The target is a bacterial S-adenosylmethionine decarboxylase, with this sequence: MARDDYKRTEINGIKYYGKHLMLTAVACNENLLSIEKLSMFVKEMIPKIDMVSFGDLVIHRFGEGKEVGISAVQLIVTSAITIHTNDGARDMYLDVFSCKWYDENIIVDMVKEFFAPESMHVANVLRR

The starting design is a minibinder of 76 residues: NIPYVIKLTYTLKDKNGEVGEAVTVTFYYKREPSRKTLNRILASKQNLKEEQEKQGSKDSVKSVEKAIAVVEKLLQ

In silico complex, binder last:
Amino acid sequence: MARDDYKRTEINGIKYYGKHLMLTAVACNENLLSIEKLSMFVKEMIPKIDMVSFGDLVIHRFGEGKEVGISAVQLIVTSAITIHTNDGARDMYLDVFSCKWYDENIIVDMVKEFFAPESMHVANVLRR
Amino acid sequence: NIPYVIKLTYTLKDKNGEVGEAVTVTFYYKREPSRKTLNRILASKQNLKEEQEKQGSKDSVKSVEKAIAVVEKLLQ
Repeated sequence: MARDDYKRTEINGIKYYGKHLMLTAVACNENLLSIEKLSMFVKEMIPKIDMVSFGDLVIHRFGEGKEVGISAVQLIVTSAITIHTNDGARDMYLDVFSCKWYDENIIVDMVKEFFAPESMHVANVLRR
Repeated sequence: NIPYVIKLTYTLKDKNGEVGEAVTVTFYYKREPSRKTLNRILASKQNLKEEQEKQGSKDSVKSVEKAIAVVEKLLQ
């Protein structure tokens, strides 16, 4: 009985359920303030990383005062993408979790192109 | 064009010494990061080391210490 058979990824003999990318983009341009631009970003990313959307993008302006921003959630067939932003700072918090392998450099390049951040922090976790 | 890149890699083990999560953290900057910025990264990883020490994970501490050394070399 092989309890880990559903896990698609194996690296150096260790099986992982998936990869979780956590990206913080600091001091982005004005596109980050736009629901339309964030929606385009998510919709363009999914096919570029060879994923398939599942259901509708949920995206809303969210928060109050200094916490105002945009939140987005998109299911993909192999897991989910989430975004949270802060309007005042123009900071973006992007999560891409998938049990299907993807090239995170594609995501980094898209963030550079769409939002032109002053800096980024990218953490990748292989989740067992 | 964001030419300045700092890449840190470490592995965190659970209480039982099993390999938990393999973590890669990459920082991208348009301009050369200042000493203040590098010290903030260093402080962040020193805090992580202290957290792993409290949990008794000696292998995680050693792994995080290697990442700390990468940042310390940049500060020299």

The site centres on a target strand running from Glu118 to Leu126. The binder lays its second strand alongside it, and the two pair through backbone hydrogen bonds. Side chains along a strand point to alternate faces, so the target presents Met120, Val122 and Leu126 on one face and Ser119, His121, Ala123 and Val125 on the other. Nearby, a target helix carries Val108 and Lys112, while target loops supply Pro117 and Arg128. All structures and effects described here are model predictions, untested by experiment.

What happens when Val25, in the binder's second strand, is changed to Glu?

Prediction: The replacement is expected to be advantageous. Val25 rests against target Ala123. Glu25 keeps that contact and also reaches target His121, lying against it and forming a hydrogen bond. A longer side chain ending in a carboxylate plausibly suits the histidine ring, which can donate such a bond. This mutant becomes the best design so far.

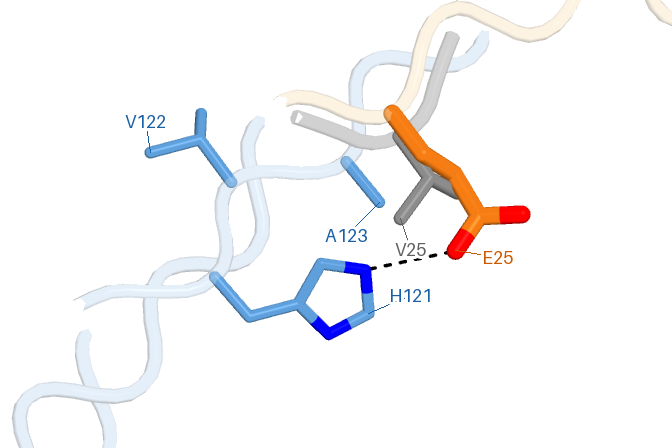
Val25 to Glu beside target His121, Val122 and Ala123, with the old side chain in gray, the new one in orange and target residues in blue. In every panel, a dashed line is a polar contact in that particular model; the text goes by what most predictions agree on, which may be fewer bonds.

How does the binder fare with Gly20 to Leu in the second strand, together with Lys30 to Met in the following loop?

Prediction: Together they are predicted to be advantageous, and both are carried forward. Position 20 only grazes the target before and after. Met30 gives up the lysine's salt bridge to target Glu118, but keeps the backbone hydrogen bond and packing there and also meets target Lys112. Binder Asn1 gains a backbone hydrogen bond to Lys112. Removing a positive charge near that lysine may help, although neither replacement can be credited alone.

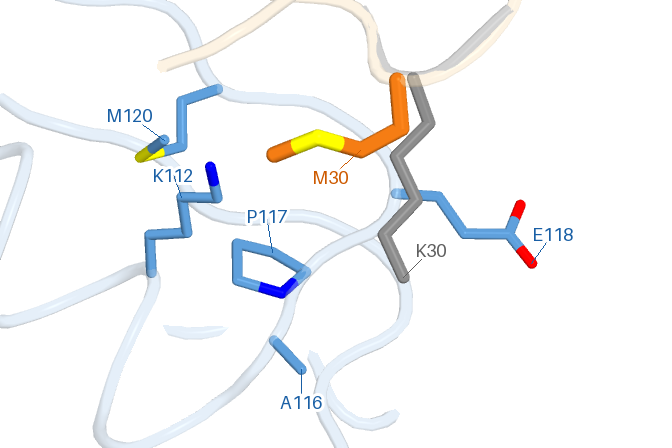
Lys30 to Met, with target Lys112, Pro117, Glu118 and Met120.

Does changing Thr24 to Ser, midway along the binder's pairing strand, make a difference?

Prediction: It is tolerated, with no clear change, and Thr24 stays. Either residue bonds to target Asn124 through the backbone, which does not require threonine's methyl group. Elsewhere, binder Tyr28 gains a hydrogen bond to target Glu104, while binder Arg31 loses its salt bridge to target Glu118.

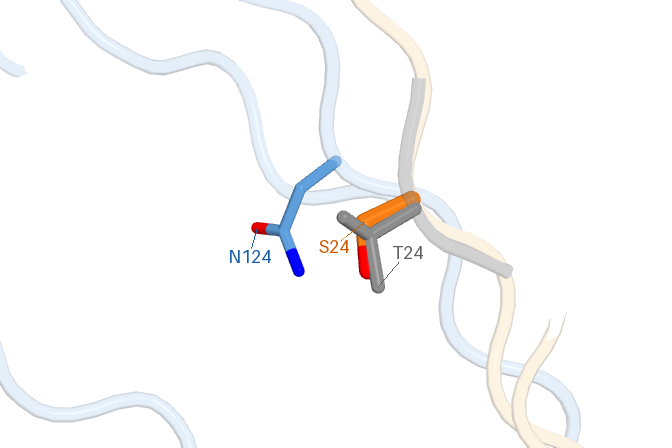
Thr24 to Ser, opposite target Asn124.

What about Phe27 to His, further along the same strand?

Prediction: This mutant is predicted to be damaging. Like phenylalanine, His27 lies against target His121, and it even adds a hydrogen bond to it. Binder Tyr29 also comes into contact with His121. However, binder Glu25 loses its own bond to that histidine, binder Ile2 leaves target Lys112, and the Arg31 salt bridge disappears. The smaller, more polar ring may disturb the arrangement around His121.

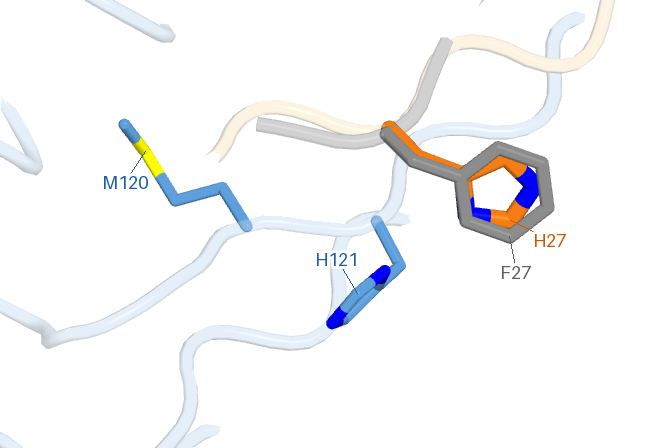
Phe27 to His, with target Met120 and His121.

Suppose the binder's strand has Thr26 trimmed to Ala: what follows?

Prediction: Alanine is tolerated, leaving the design about level, so Thr26 is retained. The backbone hydrogen bond to target Val122 survives, suggesting that this position works mainly through its main chain. The salt bridge from binder Arg31 to target Glu118 is again lost without evident cost.

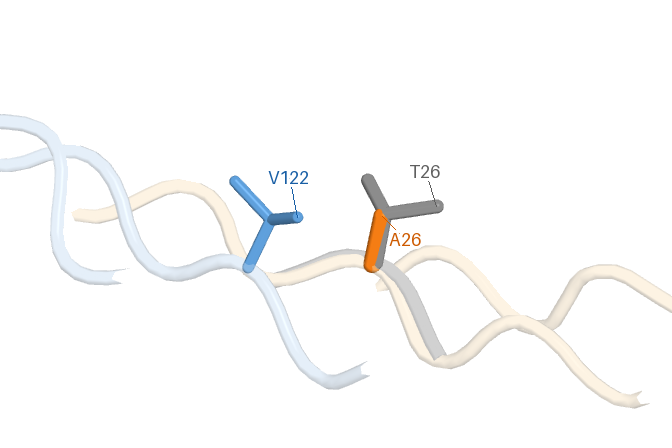
Thr26 to Ala, opposite target Val122.

What comes of combining Glu25 to Asn with Phe27 to Val, neighbours on one face of the binder's strand?

Prediction: The combination is predicted to be severely damaging. In the best design so far, both residues lean on target His121, and Glu25 hydrogen bonds to it. The mutant cannot be placed reliably on the target, so its contacts are unknown. Shortening both side chains may leave the histidine without partners, but their separate effects cannot be read from this pair.

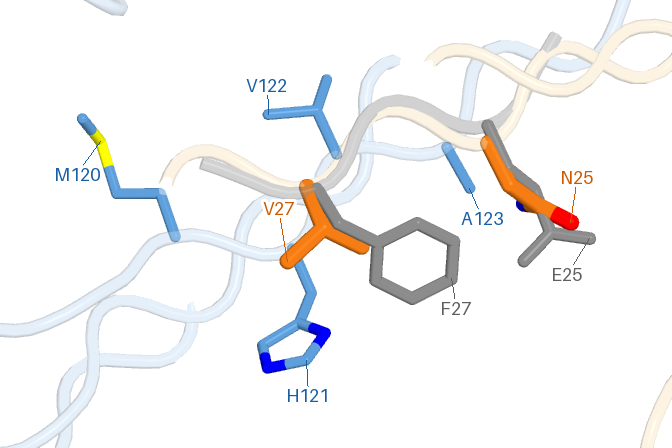
Glu25 to Asn and Phe27 to Val, with target Met120, His121, Val122 and Ala123.

On the opposite face of that strand, what does Tyr28 to Ile do?

Prediction: The effect is damaging. Tyr28 touches target Met120 and Val122 in the strand and Val108 in the helix. Ile28 keeps only the packing and backbone bond with Met120, and binder Asn1, Ile2 and Met30 all lose contact with target Lys112. Isoleucine is hydrophobic, but it seems too short to span this patch as the ring does.

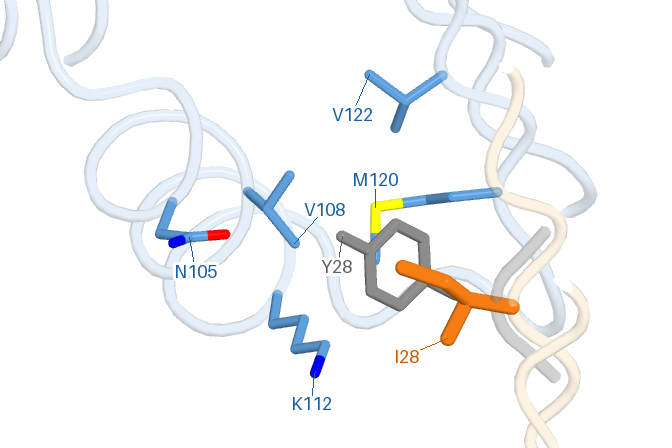
Tyr28 to Ile among target Val108, Lys112, Met120 and Val122.

How does the design respond to Phe27 to Ser in the binder's strand?

Prediction: Serine is expected to be highly damaging. It forms a hydrogen bond to target His121, but the ring's packing is gone, as is the bond from binder Glu25 to that histidine. Taken with the His27 mutant, this suggests that a new hydrogen bond here does not make up for losing a broad, largely nonpolar ring.

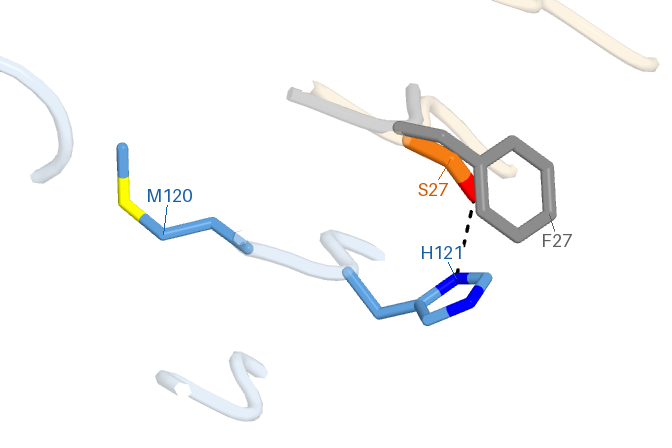
Phe27 to Ser, with target Met120 and His121.

In the loop at the binder's amino terminus, what is the effect of Ile2 to Tyr?

Prediction: This replacement is predicted to be advantageous. Ile2 touches only target Lys112, whereas Tyr2 also settles against target Pro117 and Met120 and hydrogen bonds to the Pro117 backbone. Binder Asn1 and Met30 lose their contacts with Lys112, but a ring that covers more surface, tipped by a hydroxyl, apparently outweighs that. Tyr2 joins Leu20, Glu25 and Met30 in the best design so far.

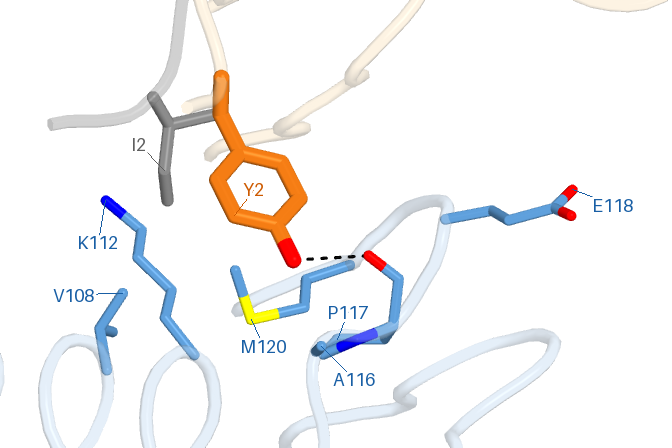
Ile2 to Tyr among target Val108, Lys112, Pro117 and Met120.

What if the binder's strand takes Glu25 to Asn on its own?

Prediction: Alone, it is strongly damaging. Glu25 lies against target His121 and Ala123 and hydrogen bonds to the histidine, while Asn25 merely brushes this stretch. Asparagine can form hydrogen bonds too, but it is shorter and uncharged. Polarity therefore seems insufficient without glutamate's reach, its charge, or both.

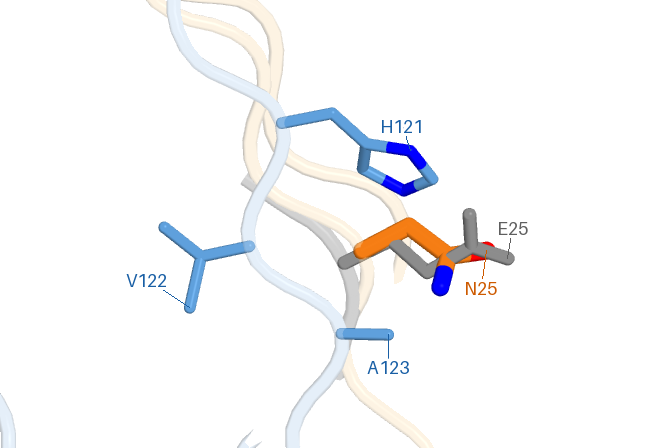
Glu25 to Asn, with target His121, Val122 and Ala123.

Where does Tyr2 to Asp, in the amino-terminal loop, leave the binder?

Prediction: The replacement is predicted to be very damaging. Asp2 makes no lasting contact with the target, so the tyrosine's packing against Lys112, Pro117 and Met120 is lost, along with its hydrogen bond. An acid might be expected to pair with the lysine, but no stable pairing appears. The site seems to call for bulk more than opposite charge.

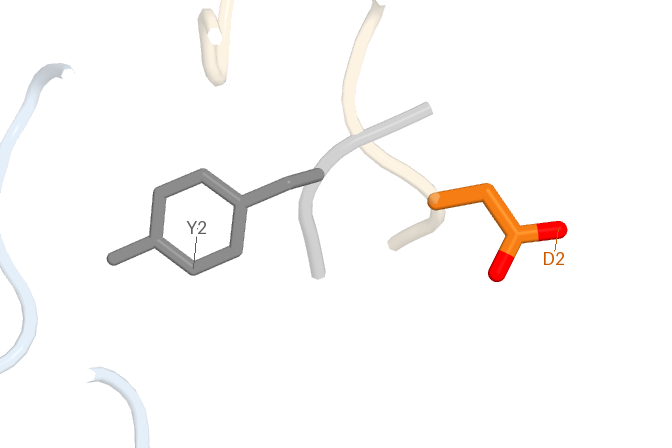
Tyr2 to Asp, with the old binder laid onto the new pose and no target residue close enough to draw.

How do Leu20 to Trp and Tyr28 to Glu, toward opposite ends of the binder's strand, work out together?

Prediction: As a pair, they are damaging. Trp20, like leucine, only skims target Leu126 and Arg128. Glu28 keeps the backbone bond and packing with target Met120 and gains a salt bridge to target Lys112, but no longer covers Val108 or Val122. That loss echoes the Ile28 mutant and is a plausible cause, though a contribution from Trp20 cannot be excluded.

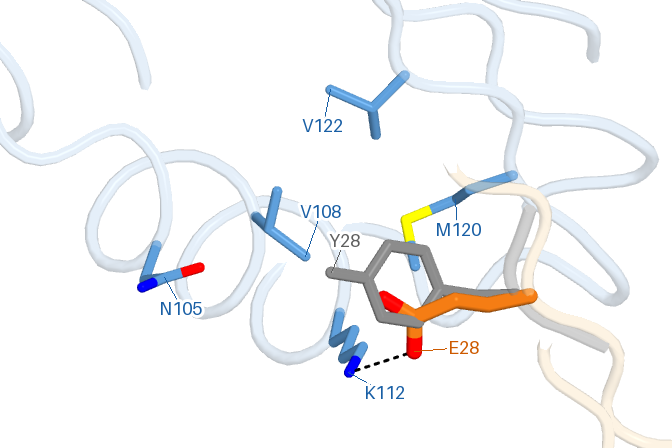
Tyr28 to Glu among target Val108, Lys112, Met120 and Val122.

And if the binder's strand carries both Glu25 to Ile and Tyr28 to Phe?

Prediction: This mutant is predicted to be severely damaging. Ile25 touches target Ala123 but loses the packing and hydrogen bond with His121. Phe28 preserves the tyrosine's contacts with target Val108, Met120 and Val122. Elsewhere, binder Tyr2 parts from Met120, and binder Glu18 loses a salt bridge to target Arg128. Losing His121 fits the other results at position 25, but the missing hydroxyl at position 28 could also matter.

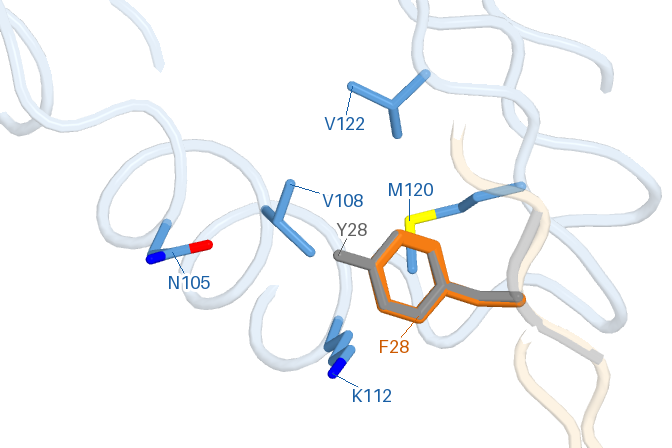
Tyr28 to Phe among target Val108, Lys112, Met120 and Val122.

What does Met30 to Tyr bring to the binder loop just past the strand?

Prediction: Here tyrosine is damaging. The backbone hydrogen bond with target Glu118 remains, but Tyr30 does not nestle against that residue as methionine does. A flexible, unbranched side chain may follow this surface better than a rigid ring, which would also fit the packing made by the original lysine.

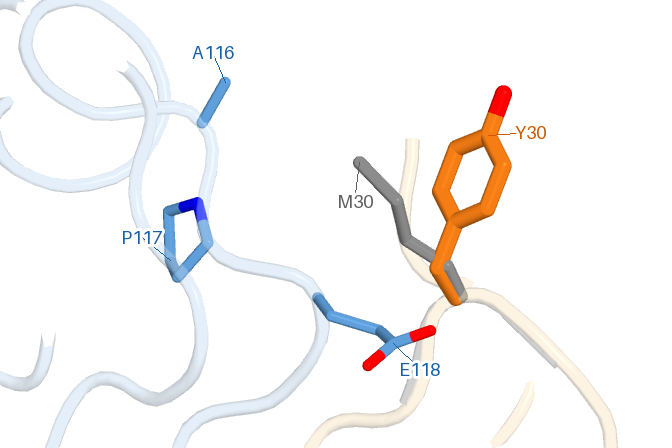
Met30 to Tyr, with target Ala116, Pro117 and Glu118.

Back in the binder's strand, how does Phe27 to Tyr compare?

Prediction: It is expected to be tolerated, with essentially no change, and Phe27 stays. Tyr27 keeps a ring against target His121 and adds a hydrogen bond to it, without displacing the bond from binder Glu25. Histidine, serine and tyrosine all bond to His121 from here, yet only tyrosine matches phenylalanine, so the six-membered ring appears to be what counts.

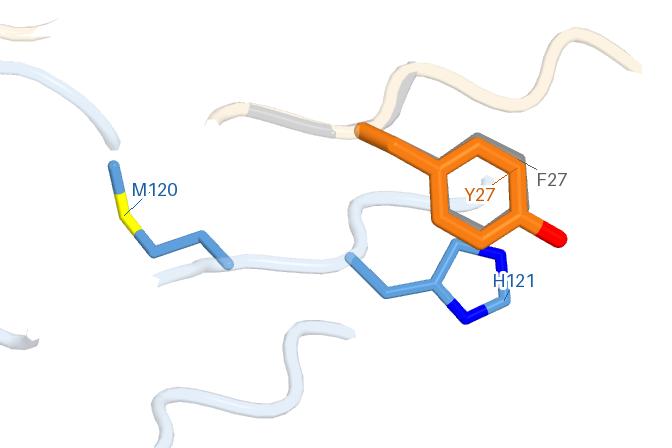
Phe27 to Tyr, with target Met120 and His121.

What results from Tyr2 to Glu in the binder's amino-terminal loop?

Prediction: Glutamate is highly damaging at this position. Like aspartate, it finds no consistent partner, and the tyrosine's contacts with target Lys112, Pro117 and Met120 vanish. Lengthening the acid does not rescue it, probably because a carboxylate is a poor match for the nonpolar surfaces of proline and methionine.

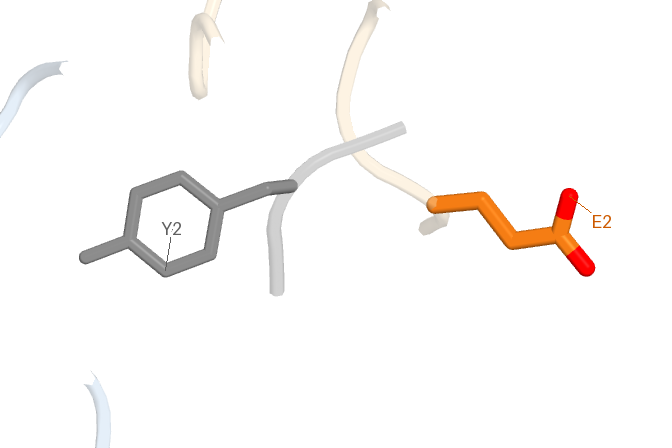
Tyr2 to Glu, with the old binder superimposed on the new pose and no target residue near enough to show.

How does Ala22 to Leu, early in the binder's pairing strand, affect the design?

Prediction: The larger residue is predicted to be tolerated but neutral, so Ala22 remains. Both side chains touch target Tyr16 and Leu126, and the backbone bond to Leu126 persists. There appears to be room for leucine, though it finds no new partner.

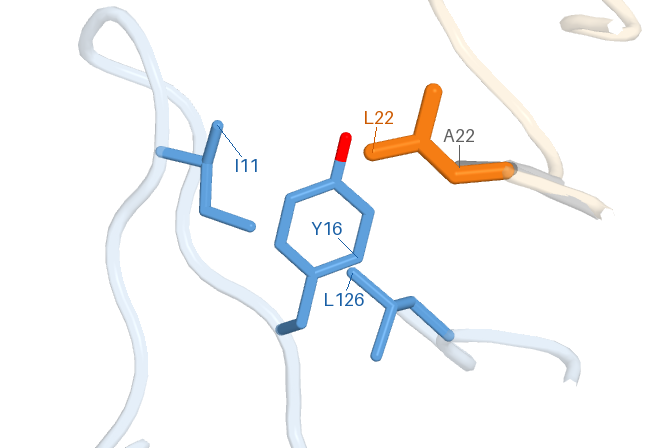
Ala22 to Leu, with target Ile11, Tyr16 and Leu126.

The best design overall combines Ile2 to Tyr, Gly20 to Leu, Val25 to Glu and Lys30 to Met. It is predicted to be far better than the start, and its interface is modelled with confidence. Its sequence is: NYPYVIKLTYTLKDKNGEVLEAVTETFYYMREPSRKTLNRILASKQNLKEEQEKQGSKDSVKSVEKAIAVVEKLLQ

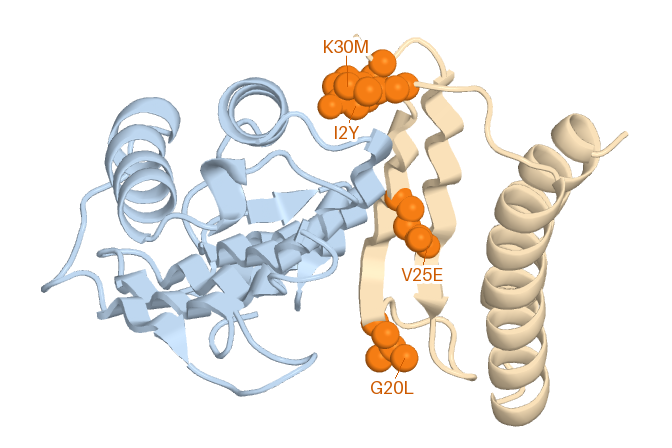
The whole final complex, with the target in pale blue, the binder in pale orange and side chains that differ from the start as orange spheres.

Against this target, the predictions favor a binder strand that pairs backbone to backbone along Glu118 to Leu126, with side chains engaging both faces. On one face, target His121 is best served by glutamate at binder position 25 and phenylalanine or tyrosine at 27. On the other, tyrosine at 28 spans target Val108, Met120 and Val122, while tyrosine at 2 covers target Lys112, Pro117 and Met120 and bonds to the proline's backbone. At binder position 30, flexible methionine is preferred to tyrosine. Positions 22, 24 and 26 accept the replacements tried, probably because their backbone bonds survive.

The predictions disfavor acids at binder position 2, shorter side chains that fail to engage His121 from 25, smaller polar residues at 27, and side chains at 28 that leave the target's Val108 and Val122 uncovered. In these models, a new hydrogen bond or salt bridge is a poor trade when it costs a well-seated aromatic ring.